Target, a phage protein: MKQKVHSVSYLAKAEFEFKNGVYDLVAIPSGAEVVKVTLEVVGSPTTGTVSVGFKDEANKNYFLTLEDMNKDRNAMSAKDYTATSNKVVVAEVKNAHETDIKGVLRVLYFLPSVIEVEY

Starting design, a 68-residue minibinder: GFEEEFEELVDEAVEVFEEAEENDDYDEFAEFLNEMWDEFAKEYGYKFKDIKDFMSKVLDRVMEKRNQ

Modelled complex:
């Protein structure tokens, strides 16, 4: 007899103020496989940039950078990531001069499940 | 074929995603993606590198349709 156990998928959502700073948004457990990171800036900003990467890296842009609020307010990561340790996904906002603007980060990841068991 | 069946899957995924957004609860959407990979890979798994590639492409399409 054969039983298959599949991976459990998670979509984590975090909101942050689109104001200068670094925001700790999503914790990624060791063993997780990050599929996609998306960023949405809600409102009508004309200033500011935001990057999304890891807390423990000096450059917080592993996943994406959104540089021109007049052109795009949404971005999706081009890279995936396999965590070999616990990680914190952060957003860094720079040069934001407007109020009442919000960022929304979404991280789709999964944890590989237990091995397939044959009987 | 593949293009038609994938577009149908994406349309359904958009509906599930919109419910997740409304309820602020994405458990059903994450489960939907996992179940759809299990079914879709039986015939079209070769179109994707792995489950990560499948999920990435579906989410890309969902976000594209939502942002229109």
């Amino acid at each position: 007899m054969k039983q298959k156990v599949h991976s459990v998928s998670y979509l984590a959502k975090a909101e942050f103020e689109f104001k200068n700073g670094v925001y700790d948004l999503v914790a990624i457990p060791s063993g997780a496989e990050v599929v996609k990171v998306t960023l949405e800036v809600v409102g009508s900003p004309t200033t500011g940039t935001v990057s999304v990467g890891f807390k423990d890296e000096a450059n917080k842009n592993y996943f994406l950078t959104l540089e021109d609020m007049n052109k795009d307010r949404n971005a999706m990561s081009a890279k995936d990531y396999t965590a070999t340790s616990n990680k914190v996904v952060v957003a860094e906002v720079k040069n934001a001069h407007e109020t009442d603007i919000k960022g929304v980060l979404r991280v789709l990841y999964f944890l590989p499940s237990v091995i397939e068991v044959e009987y | 074929g593949f293009e038609e069946e994938f577009e149908e899957l994406v349309d359904e995924a958009v509906e599930v995603f919109e419910e997740a957004e409304e309820n602020d609860d994405y458990d059903e959407f994450a489960e939907f993606l996992n179940e759809m990979w299990d079914e879709f890979a039986k015939e079209y798994g070769y179109k994707f590198k792995d489950i990560k590639d499948f999920m990435s492409k579906v989410l890309d399409r969902v976000m594209e349709k939502r942002n229109q």

No assay has been run: the structures are computed, and every effect on binding described here is a model's prediction.

## Leu59Ala

What happens if Leu59, on the binder's helix 3, is cut back to alanine? The substitution is predicted to be deleterious, so the starting design remains the best design so far. Neither version gives a pose the model trusts, so there are no contacts to compare. One plausible reason is that alanine offers much less hydrophobic surface than leucine.

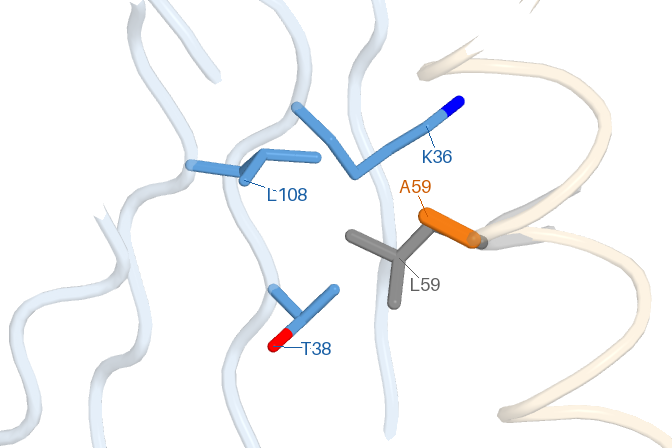
Leu59Ala near the target's Lys36, Thr38 and Leu108, with the old side chain in gray, the new one in orange and the target's residues in blue. Each close-up shows one of several predicted models, with close polar atoms joined by dashes; some don't hold up in repeat predictions, and the text doesn't count them.

## Asn34Arg and Lys52Pro

Suppose helix 2 gains a positive charge through Asn34Arg, while helix 3 takes a proline through Lys52Pro. Does the pair help? It is expected to hurt, and neither substitution is kept. The model still cannot place the binder reliably, before or after. Proline tends to disrupt helices, which may contribute, but the two changes are not tested apart.

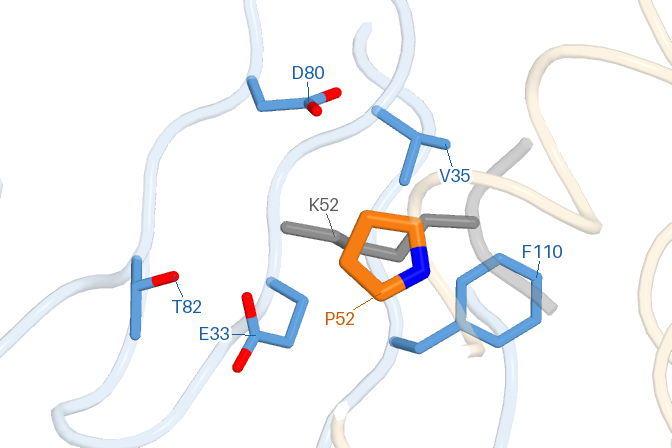
Lys52Pro, shown with the target's Glu33, Val35, Asp80, Thr82 and Phe110.

## Leu33Ile, Lys52Asn and Ser56Gln

Can three milder changes do better: Leu33Ile on helix 2, with Lys52Asn and Ser56Gln on helix 3? This mutant is predicted to bind more weakly than the best design so far, which stays as it was. Isoleucine keeps position 33 hydrophobic, asparagine removes a charge, and glutamine lengthens a polar side chain. With no dependable pose on either side, the contacts cannot say which of these matters.

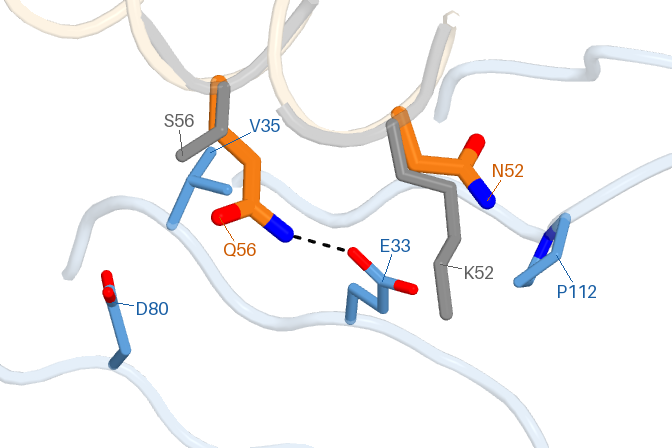
Lys52Asn and Ser56Gln, with the old binder laid onto the new pose, near the target's Glu33, Val35, Asp80 and Pro112.

## Glu21Asp

Does one methylene matter if the charge is unchanged? Glu21Asp, on helix 1, shortens an acidic side chain and does nothing else. It is predicted to be beneficial, and it is carried forward. The starting design has no reliable pose, but in this mutant Asp21 forms salt bridges with the target's Lys13 and Arg106. The shorter acid may simply suit this positively charged spot better.

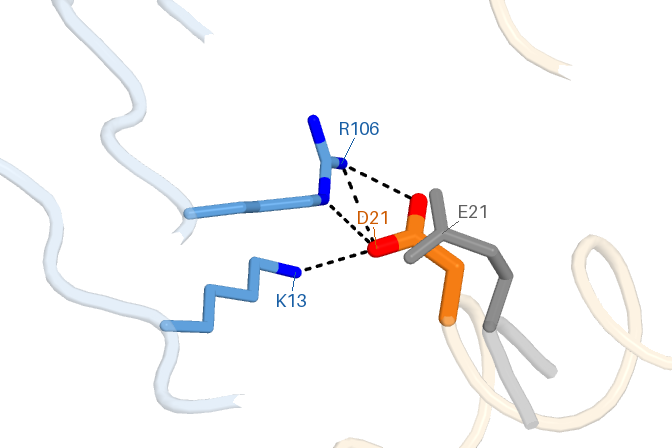
Glu21Asp beside the target's Lys13 and Arg106.

## Phe17Val, Ala30Lys and Met55Val

How much does each helix depend on the side chain it already has? Here helix 1 takes Phe17Val, helix 2 takes Ala30Lys and helix 3 takes Met55Val. Together they are predicted to be strongly deleterious, and all three are dropped. In the best design so far, Phe17 lies against the target's Leu11 and Arg106, Ala30 grazes Ser9, and Met55 covers Ser9 and Phe110. In the mutant the confident pose is gone. Two of the substitutions shrink hydrophobic side chains, a likely but unseparated cause.

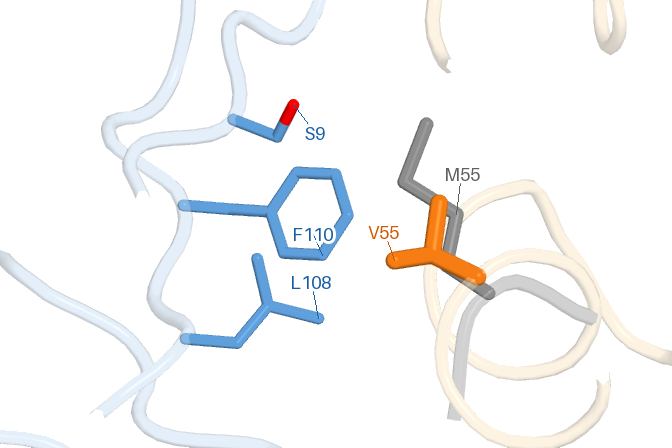
Met55Val near the target's Ser9, Leu108 and Phe110.

## Phe29Met, Ser56Thr and Met63Val

Is it enough to keep the general character of each residue? Phe29Met on helix 2 stays hydrophobic, as does Met63Val on helix 3, and Ser56Thr keeps its hydroxyl. Even so, this mutant is predicted to bind far more weakly, and the best design so far is unchanged. Before the changes, Phe29 rests on the target's Leu11, Ser56 hydrogen-bonds to Lys36, and Met63 sits against Thr38 and Met76. Afterwards no pose is reliable. Valine's shorter reach at 63 may be part of the reason.

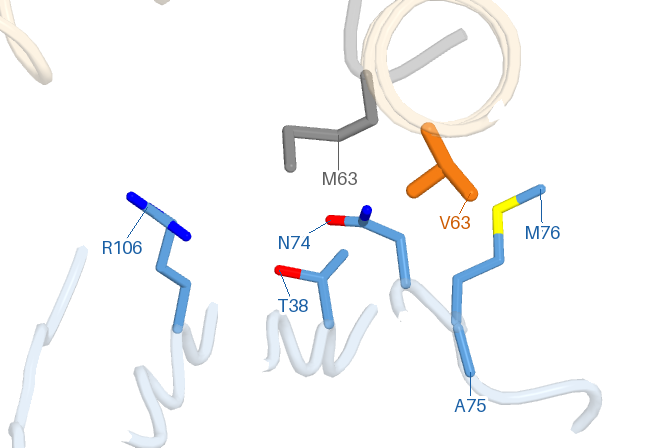
Met63Val with the target's Thr38, Asn74, Ala75, Met76 and Arg106.

## Asn34Gln

What does a slightly longer amide do on helix 2? Asn34Gln, tried alone, is predicted to be neutral, and it is not carried forward. Asn34 makes only a marginal contact with the target's Ser9, and Gln34 finds no lasting partner in this pose. With so little contact to lose, a flat result is unsurprising.

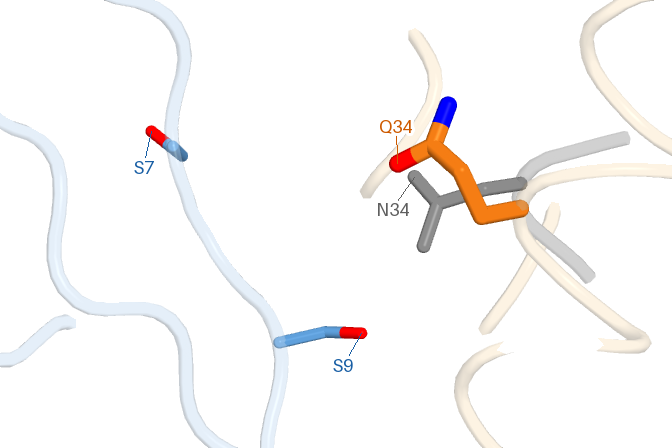
Asn34Gln near the target's Ser7 and Ser9.

## Asp21Gln, Met63Leu and Asn67His

Can position 21 do without its charge? Asp21Gln tests that on helix 1, alongside Met63Leu and Asn67His on helix 3. The combination is expected to hurt badly, and none of it is kept. Asp21 holds salt bridges to the target's Lys13 and Arg106, Met63 lies on Thr38 and Met76, and Asn67 hydrogen-bonds to Asn74. The mutant has no trustworthy pose. Neutral glutamine cannot form those salt bridges, which probably matters, though the other two changes may share the blame.

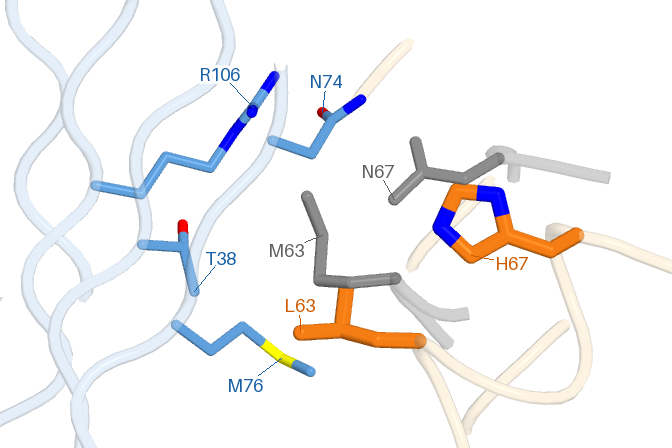
Met63Leu and Asn67His near the target's Thr38, Asn74, Met76 and Arg106.

## Tyr26Glu, Leu59Met and Asn67His

What if an aromatic residue becomes an acid? Tyr26Glu makes that switch on helix 2, while helix 3 takes Leu59Met and, once more, Asn67His. This mutant is predicted to bind more tightly, and it becomes the best design so far.

Tyr26 lies on the target's Leu11 and Lys13 and hydrogen-bonds to Arg106; Glu26 keeps only the contact with Leu11. Met59 stays on Lys36 and Leu108 but leaves Thr38. His67 keeps its hydrogen bond to Asn74 and adds one to Glu40. Nearby, the backbone of Asp21 gains a hydrogen bond to Lys13, and Ala30 settles against Ser9 and Tyr10, while Met55 moves off Phe110. The added negative charge near Lys13 may help, but the three substitutions cannot be ranked.

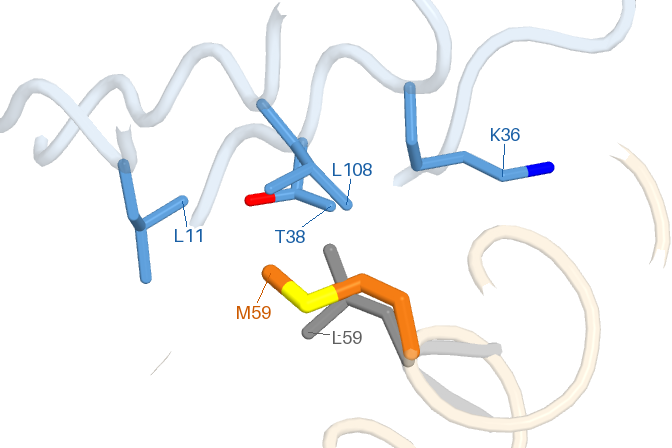
Leu59Met near the target's Leu11, Lys36, Thr38 and Leu108.

## Phe17Tyr and Asp27Ser

Would a hydroxyl on the ring at position 17 be an advantage? Phe17Tyr adds one on helix 1, and Asp27Ser removes a charge on helix 2. The pair is predicted to be deleterious, so both are left out. Tyr17 gains a hydrogen bond to the target's Arg106 but loses Phe17's contact with Leu11. Asp27's slight touch on Tyr10 also disappears. Elsewhere Asn34 gains a hydrogen bond to Ser9, whereas Asp21's backbone loses its bond to Lys13. Perhaps the new polar contact does not repay the lost hydrophobic one.

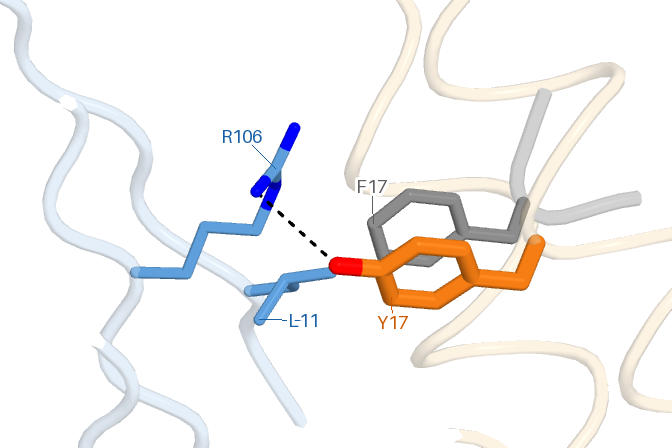
Phe17Tyr beside the target's Leu11 and Arg106.

## Asp24Glu, Asp60Glu and Arg66Glu

What do two longer acids and one reversed charge do? The substitutions are Asp24Glu, in the loop after helix 1, and Asp60Glu and Arg66Glu on helix 3. They are predicted to be severely deleterious together, and the best design so far stands. There, Asp24 pairs with the target's Lys13, Asp60 with Lys36, and Arg66 with Glu40, although Arg66 also sits near the like-charged Arg106. The mutant has no reliable pose. Glu66 would face Glu40 with the same charge, a plausible cause that this test does not isolate.

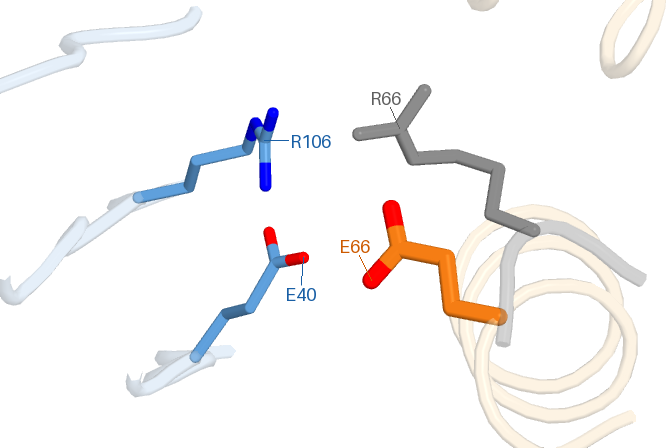
Arg66Glu near the target's Glu40 and Arg106.

## Asn34Gln and Ile51Met

Does Asn34Gln behave the same in a new setting? It returns on helix 2, now joined by Ile51Met on helix 3. The pair is predicted to be beneficial, and both substitutions are kept. This time the Gln34 side chain hydrogen-bonds to Ser9 and to the backbone of the target's Ser7 and Ser9, where Asn34 only brushes Ser7. Met51 stays on Phe110, as Ile51 does. Asp27 also gains contact with Tyr10 and a hydrogen bond to the backbone of Leu11. Glutamine's extra length may explain the new bonds, but Ile51Met could contribute too.

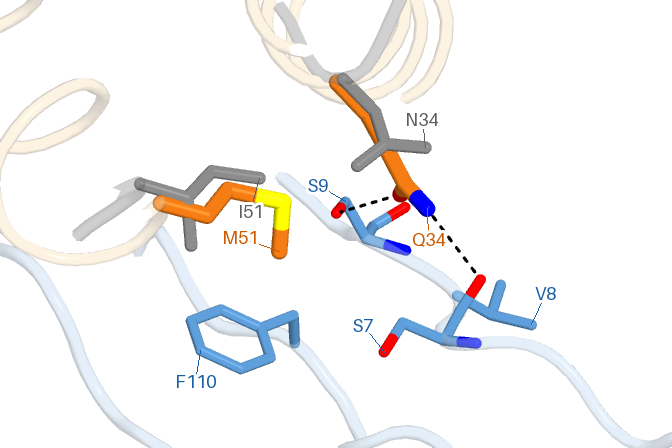
Asn34Gln and Ile51Met near the target's Ser7, Val8, Ser9 and Phe110.

## Asp24Gly, Asp25Glu and Glu64Gln

Can the loop give up a salt bridge? Asp24Gly removes the side chain that pairs with the target's Lys13, next to Asp25Glu, while Glu64Gln neutralizes a charge on helix 3. This mutant is predicted to bind more tightly and replaces the best design so far. Yet Gly24 makes no lasting contact, position 25 has none before or after, and Gln64 just reaches Met76. The contacts do not explain the gain.

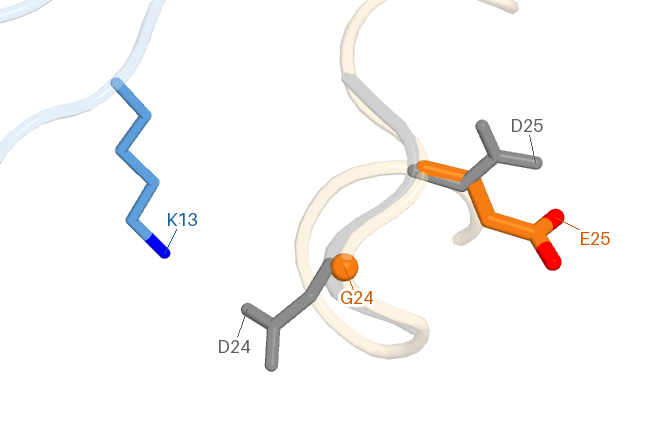
Asp24Gly and Asp25Glu near the target's Lys13.

## Lys52Phe, Met59Trp and Met63Ile

Would bulkier or stiffer hydrophobic residues improve helix 3? Lys52Phe, Met59Trp and Met63Ile put that to the test. The result is expected to be much weaker binding, and all three are discarded. Lys52 forms salt bridges with the target's Glu33 and Asp80 while lying along Val35 and Phe110; Met59 covers Lys36 and Leu108; Met63 covers Thr38 and Met76. The mutant loses the confident pose. Phenylalanine cannot replace lysine's charge, a likely factor among three.

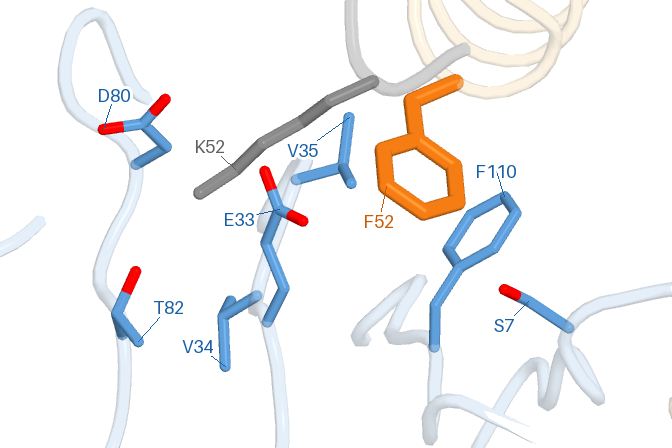
Lys52Phe near the target's Ser7, Glu33, Val34, Val35, Asp80, Thr82 and Phe110.

## Ala30Glu and Arg66Glu

Is there room for an acid at position 30? Ala30Glu, on helix 2, is paired with a second try of Arg66Glu on helix 3. Both are rejected, since the mutant is predicted to bind far more weakly. Ala30 nestles against the target's Ser9 and Tyr10, and Arg66 pairs with Glu40; afterwards no pose can be relied on. Reversing the charge opposite Glu40 is again a reasonable suspect, but Ala30Glu may matter as much.

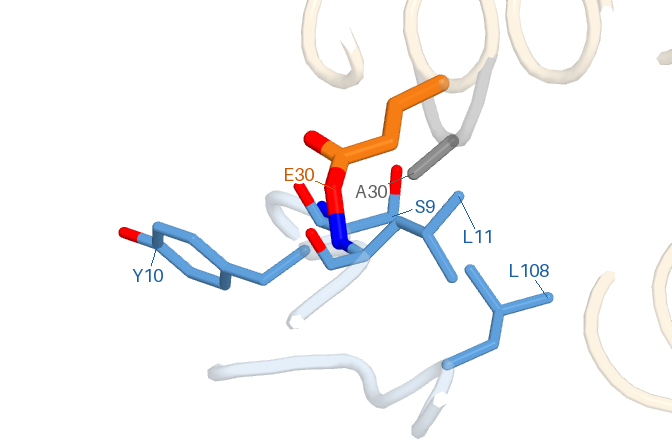
Ala30Glu near the target's Ser9, Tyr10, Leu11 and Leu108.

## Gln34Asn and Met55Phe

What if position 34 goes back to asparagine while helix 3 gains a ring? Gln34Asn and Met55Phe are predicted to be deleterious together, and the best design so far is retained. Asn34 only skims the target's Ser7, Val8 and Ser9, without the hydrogen bonds of Gln34. Phe55 keeps Met55's contacts with Val35, Leu108 and Phe110 and adds Ser9. The lost hydrogen bonds may outweigh that extra contact, though the two effects are not separated.

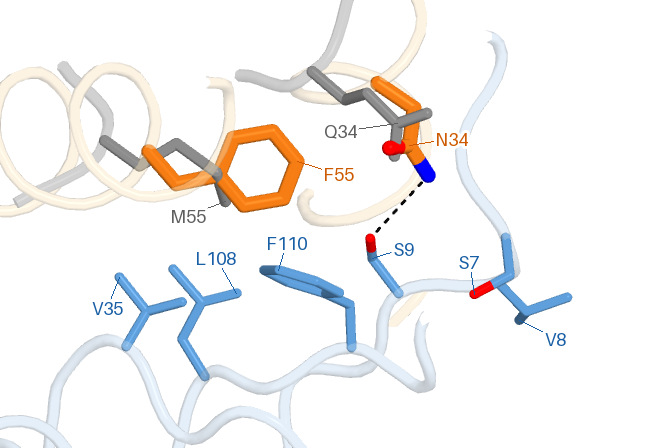
Gln34Asn and Met55Phe near the target's Ser7, Val8, Ser9, Val35, Leu108 and Phe110.

The best design overall is the mutant that added Asp24Gly, Asp25Glu and Glu64Gln: GFEEEFEELVDEAVEVFEEADENGEEDEFAEFLQEMWDEFAKEYGYKFKDMKDFMSKVMDRVMQKRHQ

It is predicted to bind far more tightly than the starting design, in a pose the model now holds with confidence.

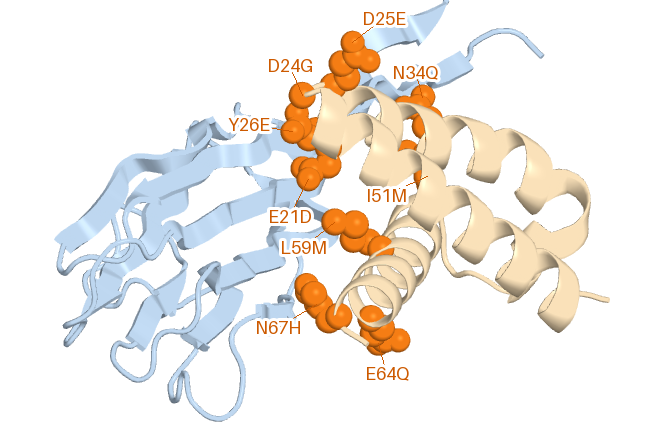
The whole final complex, with the target in pale blue, the binder in pale orange, and the side chains that differ from the start as orange spheres.

## What this target asks of a binder

What, then, do the predictions favor? On helix 1, they favor a short acid at 21, facing the target's Lys13 and Arg106. Aspartate over glutamate is the clearest lesson, because that substitution was tested alone. Phenylalanine at 17 suits Leu11 and Arg106; valine and tyrosine appear only in losing combinations.

On helix 2, Glu26 ends up paired with Lys13, Phe29 covers Leu11, and small Ala30 fits against Ser9 and Tyr10. Glutamine at 34 looks useful when it reaches Ser7 and Ser9, but alone, in an earlier design, it was neutral.

On helix 3, flexible methionines at 51, 55, 59 and 63 cover a largely hydrophobic stretch that includes Val35, Met76, Leu108 and Phe110. Lys52 answers Glu33 and Asp80, Asp60 answers Lys36, and Arg66 answers Glu40. His67 adds a polar contact with Asn74.

What is best avoided? Trimming the hydrophobic residues, placing a charge at 30, and removing or reversing the charges at 21, 52 and 66 all coincide with predicted losses. Most of those changes were made in groups, so they are cautions rather than proven rules. Nor is every salt bridge essential: the loop gave one up at position 24 in a mutant predicted to improve.